# Shaping a nanobody against a Micromonosporaceae WGR domain-containing protein

The site's only tryptophan sat in a loop near the end of the target, a WGR domain-containing protein from Micromonosporaceae. Most of the remaining site was helix and strand, mixing hydrophobic side chains with charged ones.

Target sequence: MGRVEHWFNRSYRAGRRDVYLLRTPTGWQVVGREGGSGGREVTYYFDDEAEARRMVQAMKDAVPAHLGNWALMPQPPGR

Starting nanobody: QVQLQESGGGLVQAGGSLRLSCAASRSLRFLISMNWYRQPPGMQRELVATIKGSGRTNYADSVKGRFTISRDRARNTVYLQMNSLKPEDTGVYYCNAVQIASGGFEPEEYWGQGTQVTVSS

The two are predicted to dock like this:
């Protein structure tokens, strides 16, 4: 299972949101995390990359505007 | 919060056609899927057709080639065009929508109240 993308909304603590796109042996996985390390995660599975990427965008769009300052992280997440 | 209202059901002879509509009370901006289910008399509810936020569609084998699901994003409405109807298509048809909850990542699911379709032989 390999991380392909990581989006971070540049907010901290309870306002922190992370969205991950991962490649799996059988398809794709999208994970949304609320509240940073140890926070609540919601996971969706897809056979199709395009559907997974639509989920990534839907997750980013669902976050309130004041928390939607998304950055694409090319490296494992920092703080 | 989101209410779904089905319409277009009724009595039709075998071989006939009906078009079901499902109007959402507000925009479904974070849509995962919209679905049609049906519950035949005395049977469990079954999935009939799906349209995903991407526009990709899937159908139960029993309706492939006869039913078409489509979406009018501007009208917040999904349709089920049902052609070549058979008596076994009789049942209550339910609209279902699943989207990402505002402010979170959890799915929210919405159901209509259903519309009766009766296909006479």
């Amino acid at each position: 299972m390999g991380r392909v993308e990581h989006w971070f909304n540049r907010s901290y603590r309870a306002g922190r949101r992370d969205v991950y796109l991962l490649r799996t042996p059988t398809g794709w996985q999208v994970v949304g995390r609320e509240g940073g390390s140890g926070g609540r995660e919601v996971t969706y599975y897809f056979d199709d990359e395009a559907e997974a990427r639509r989920m990534v965008q839907a997750m980013k769009d669902a976050v309130p505007a004041h928390l939607g300052n998304w950055a694409l992280m090319p490296q494992p997440p920092g703080r | 919060q989101v209410q779904l209202q089905e319409s277009g059901g009724g009595l039709v002879q075998a071989g006939g056609s009906l078009r079901l509509s499902c109007a959402a009370s507000r925009s479904l901006r974070f849509l995962i899927s919209m679905n049609w289910y049906r519950q035949p008399p005395g049977m469990q509810r079954e999935l009939v057709a799906t349209i995903k936020g991407s526009g990709r569609t899937n159908y139960a084998d029993s309706v492939k080639g006869r039913f078409t699901i489509s979406r009018d994003r501007a009208r917040n409405t999904v349709y089920l065009q049902m052609n070549s109807l058979k008596p076994e298509d009789t049942g209550v048809y339910y609209c279902n929508a699943v989207q990402i909850a505002s402010g979170g990542f959890e799915p929210e699911e919405y159901w209509g109240q259903g519309t009766q379709v009766t296909v006479s032989s």

Every structure and binding outcome here was computed, and none was measured.

In the starting model, the binder's CDR1 rested F30 on target D61 and A62, and I32 on target Y44 and M55. CDR2 faced the acidic target residues D48 and E51. CDR3 laid I100 against the target helix and set F105 between that helix and the strands. Each variant was made from the incumbent, the best design so far.

## 1. K52R/R56K

With K52R/R56K, predicted binding improved over the starting design. In CDR2, K52 had only grazed target E51, whereas R52 packed against it and formed a salt bridge. K56 kept the bridge to target D48 but gave up E51. Arginine's longer reach at 52 probably suited this acidic patch, although neither mutation was tested alone. Both were carried forward.

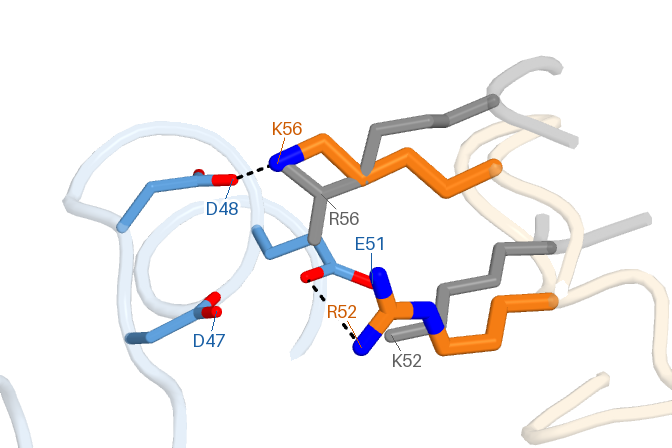
K52R/R56K beside target D47, D48 and E51, with old side chains gray, new ones orange and target residues blue. In every panel, a dashed line is a polar contact in that particular model; only those that persist from model to model count as bonds in the text.

## 2. S102V/G103T

When S102V/G103T was introduced into CDR3, the modelled complex was weaker. Binder G103 had made backbone hydrogen bonds to target R17 and A62. T103 lost them, V102 added only glancing contact, and binder F105 stopped packing against target E34. Branched side chains may have disfavored the backbone shape behind those bonds.

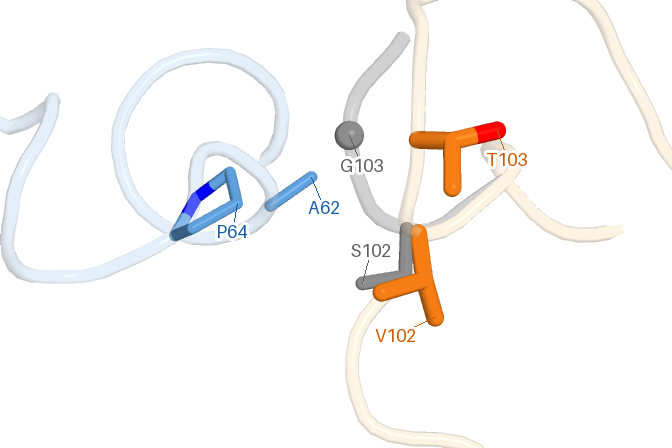
S102V/G103T with target A62 and P64.

## 3. I100L/F105A/P107R

Versus the incumbent, I100L/F105A/P107R was predicted to bind far worse, and it could not be placed reliably. Binder I100 had covered target M55, A58, M59 and A62, while F105 had filled a pocket including target R17, V19, G32 and M59. Alanine would leave much of that space empty, a plausible cause that the other mutations prevented from being isolated.

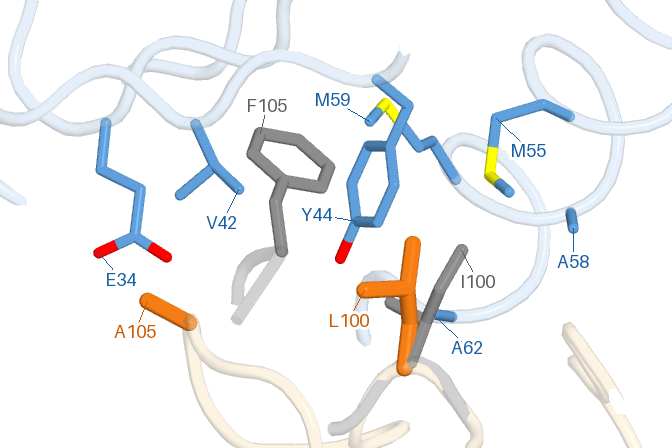
F105A and I100L, laid onto the earlier pose, with target E34, V42, Y44, M55 and M59.

## 4. G103F/P107S

For G103F/P107S, computed binding deteriorated sharply. The new F103 reached target R17, V19, M59 and W70, entering the pocket used by binder F105, which lost target V19. S107 made no lasting contact, and binder I32 left target Y44. The two rings apparently competed for one space.

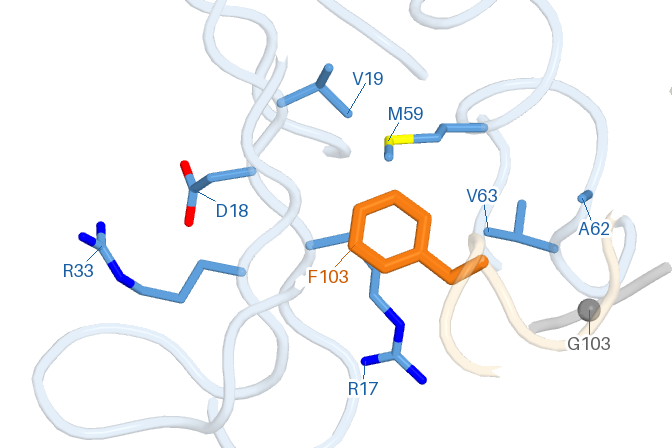
G103F, with the old binder laid onto the new pose, near target R17, V19, R33 and M59.

## 5. K56R/I100Y/E106L

Once K56R/I100Y/E106L was introduced, the predicted complex was far weaker, with no dependable arrangement. The mutations replaced binder residues that had formed salt bridges to target D48 and R40 and packed along the helix. Tyrosine may have been too bulky at 100, but there were no new contacts to confirm this.

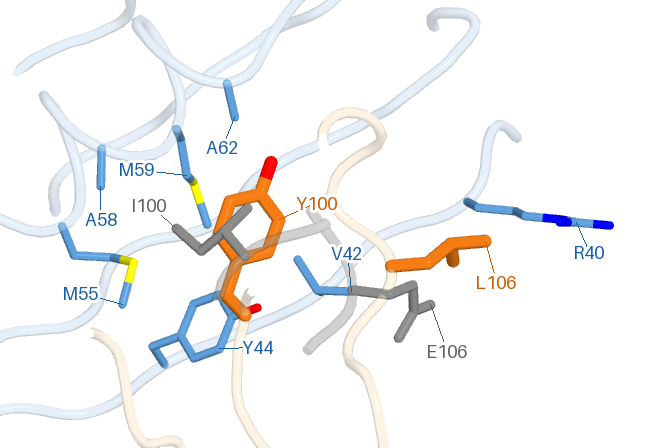
I100Y and E106L with target R40, V42, M55, A58 and M59.

## 6. F105M

Against the incumbent, F105M alone was predicted to bind far worse. Binder F105 had packed broadly across the pocket and made backbone hydrogen bonds to target E34 and Y44. With methionine, no trustworthy pose emerged, suggesting that this incumbent depended on the ring as an anchor.

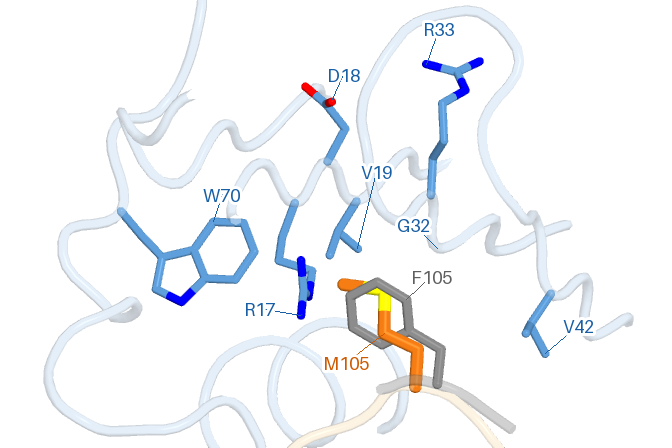
F105M among target R17, V19, G32, V42 and W70.

## 7. F30V/P107I

With F30V/P107I, modelled binding deteriorated. V30 still touched target D61 and A62, and I107 gained packing and a backbone hydrogen bond with target Y44. However, binder I32 lost Y44, binder S54 lost target E51, and binder R52 approached the like-charged target R54. Disruption elsewhere seemed to outweigh the local gain.

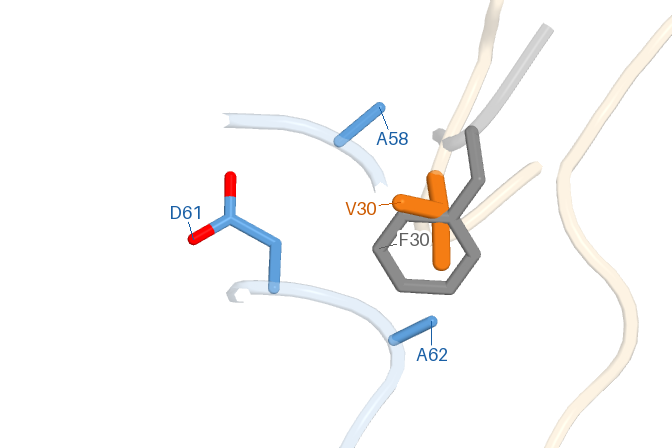
F30V against target A58, D61 and A62.

## 8. G53E/F105M/E106L

When G53E/F105M/E106L was introduced, the predicted complex was tighter. E53 formed a salt bridge with target R54, where glycine had made no steady contact. M105 occupied the pocket and reached target W70, while L106 traded a salt bridge with target R40 for packing against E34, R40 and V42. Binder K56 gained target D47 and binder P107 gained V42, although I100 lost target M55 and G103 lost its bond to target A62.

Since F105M had failed alone, one or both companions presumably made methionine workable. All three were carried forward.

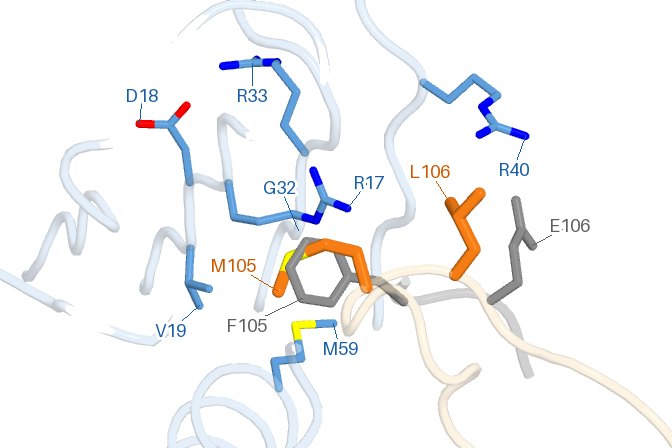
F105M and E106L with target R17, V19, G32, R40 and M59.

## 9. G104F

Versus the new incumbent, G104F was computed to bind far worse. Binder G104 had lain lightly against target E34, M59, A62 and V63; F104 packed only against E34, and binder P107 lost target V42. Gains elsewhere did not compensate. The loop probably needed glycine's small size or backbone freedom here.

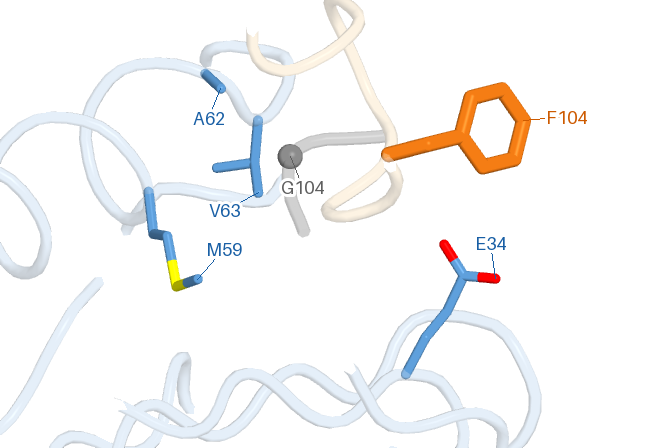
G104F with target E34, M59, A62 and V63.

## 10. R52K/G104P

For R52K/G104P, predicted binding deteriorated greatly, leaving no credible pose. Binder R52 had supplied a salt bridge to target E51, which lysine had only grazed in the starting design. Proline also restricts the backbone far more than glycine, so either mutation could have contributed.

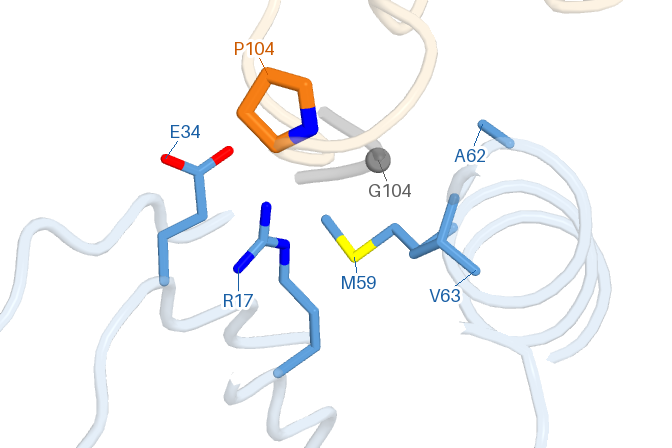
G104P, laid onto the earlier pose, with target R17, E34, M59, A62 and V63.

## 11. M105F

When M105F restored the original ring, the modelled complex was weaker. F105 recovered its backbone bonds to target E34 and Y44 but did not reach W70. Binder I100 exchanged target A62 for M55, and binder P107 lost target V42. Taken with variant 6, this indicated that the preferred residue at 105 depended on the rest of the binder.

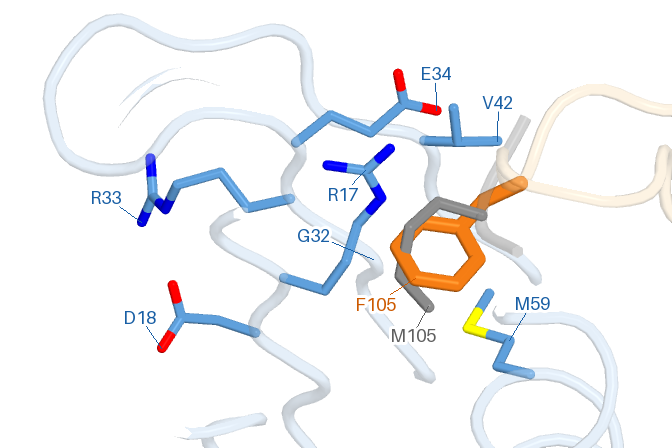
M105F among target R17, G32, E34, V42 and M59.

## 12. S54I/S102T/P107L

Compared with the incumbent, S54I/S102T/P107L was expected to bind far worse, and its placement was unresolved. Binder S54 had hydrogen-bonded to target E51, S102 had brushed target A62, and P107 had rested on target V42. Replacing a hydroxyl with a hydrophobic branch beside glutamate was one likely cost.

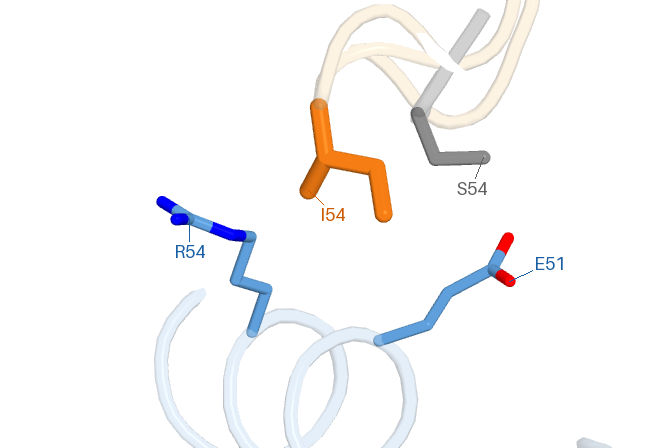
S54I beside target E51 and R54.

## 13. L106W

With L106W, computed binding deteriorated. W106 kept leucine's contacts with target R40 and V42, added E41 and hydrogen-bonded to E34. Its neighbor M105, however, lost packing against target V19 and E34, and binder I100 shifted from target A62 to M55. Accommodating the indole may have unsettled the methionine.

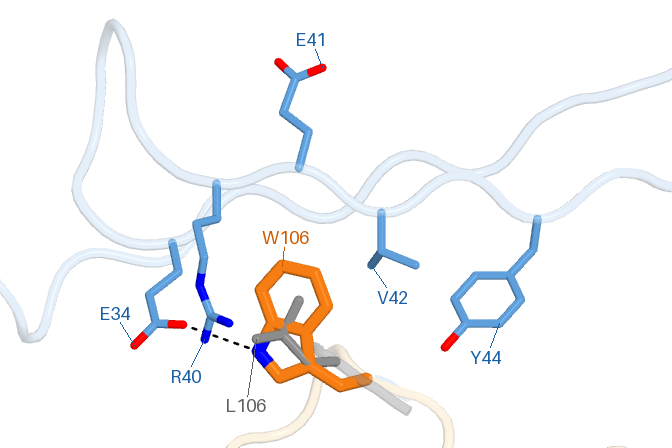
L106W with target E34, R40, E41, V42 and Y44.

## 14. S102Q/L106Y

When S102Q/L106Y was introduced, the predicted complex was weaker. Q102 remained peripheral, while Y106 kept leucine's partners and hydrogen-bonded to the backbone of target R40. Binder M105 again lost packing with target E34, and binder P107 lost target V42. The added hydrogen bonding apparently did not repay the altered packing.

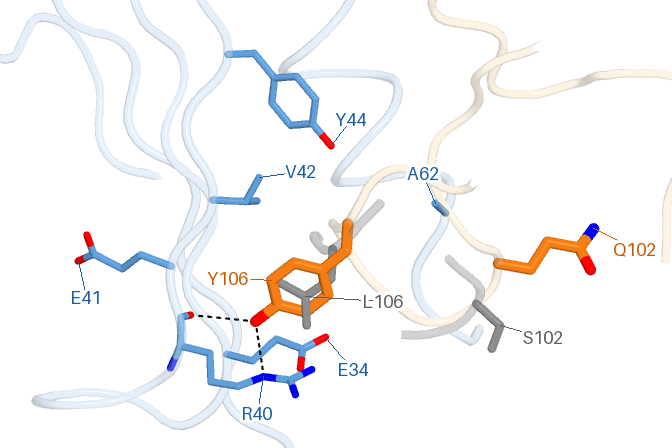
S102Q/L106Y with target E34, R40, V42 and A62.

## 15. A101G

Versus the incumbent, A101G was predicted to bind better. Binder position 101 only skimmed target A62 before and after, but I100 regained target M55, and both M105 and L106 gained backbone hydrogen bonds to target E34. Glycine probably let CDR3 settle more closely against helix and strand. The mutation was carried forward.

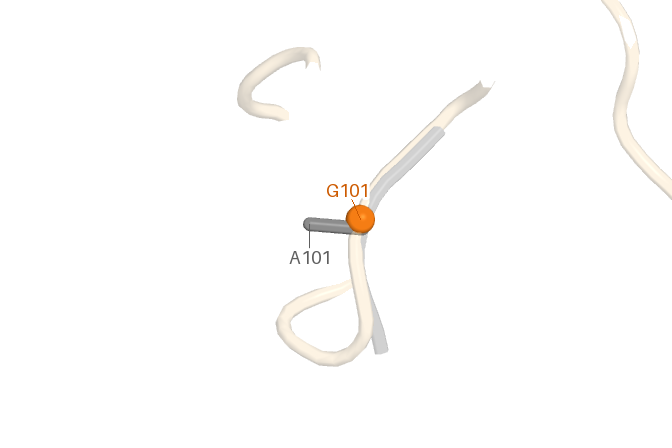
A101G, with no target residue near enough to be drawn.

## 16. S102K/L106F

With S102K/L106F, modelled binding stayed about the same, and the incumbent was retained. K102 made only light contacts. F106 added target E41 but lost the backbone bond to E34, while binder M105 lost target E34 and W70 and gained a backbone bond to Y44. The contacts did not explain why these losses were tolerated.

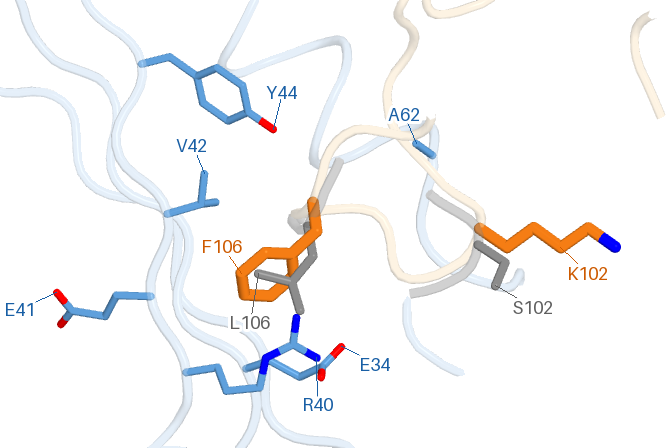
S102K/L106F with target E34, R40, E41, V42 and A62.

## 17. I100A/G104K/L106F

When I100A/G104K/L106F was introduced, the computed complex was far weaker and had no reliable geometry. Alanine shortened the binder side chain that had spanned target M55, A58, M59 and A62, and lysine added bulk and charge in place of G104. Because F106 had been tolerated in variant 16, these two were the likelier causes.

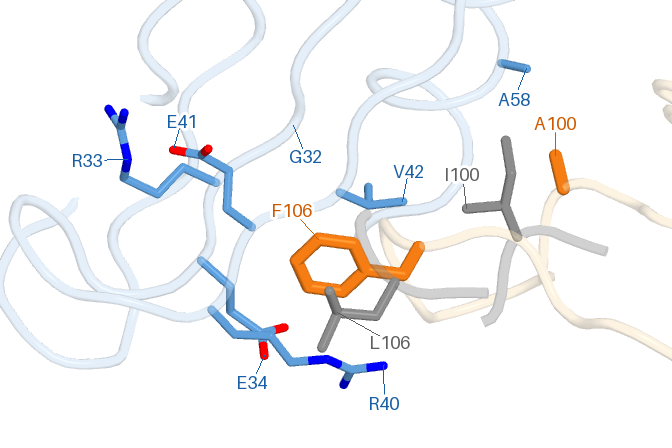
I100A and L106F with target E34, R40, V42 and A58.

## What the target wants from a binder

The best design was variant 15, carrying K52R/G53E/R56K/A101G/F105M/E106L. It was predicted to bind far better than the start, with a confidently modelled interface.

Final nanobody: QVQLQESGGGLVQAGGSLRLSCAASRSLRFLISMNWYRQPPGMQRELVATIRESGKTNYADSVKGRFTISRDRARNTVYLQMNSLKPEDTGVYYCNAVQIGSGGMLPEEYWGQGTQVTVSS

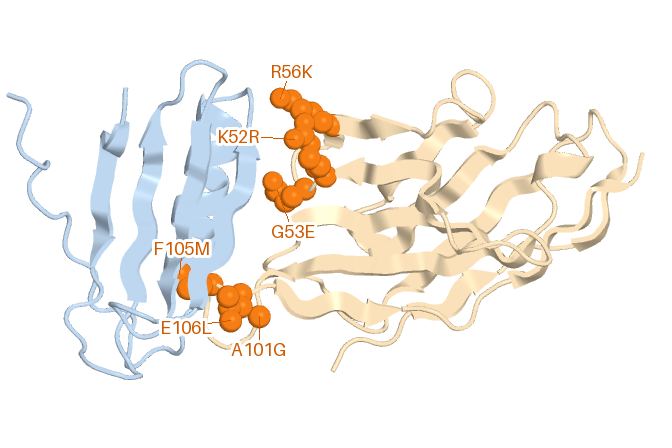
The final complex, with the target pale blue, the binder pale orange and side chains that differ from the start as orange spheres.

The predictions favored a hydrophobic CDR3 core: I100 on the target helix, M105 in the pocket lined by target V19, M59 and W70, and L106 across target E34, R40 and V42. Methionine was preferred only alongside G53E/E106L; before those mutations, phenylalanine fared far better. Binder F30, I32 and P107 completed the packing.

In CDR2, they favored complementary polar groups: R52 and the S54 hydroxyl toward target E51, K56 toward target D47, D48 and E51, and E53 toward target R54. These were changed only in combinations, so their individual worth remained uncertain.

Glycine was favored at binder positions 101 and 104, and probably at 103, whose backbone bonded to target R17. The predictions argued against bulk at 104 and tryptophan at 106. Less directly, they discouraged tyrosine at 106, replacing I100, and making position 54 hydrophobic. Extra contacts at one position tended not to improve predicted binding when they cost neighboring residues their fit.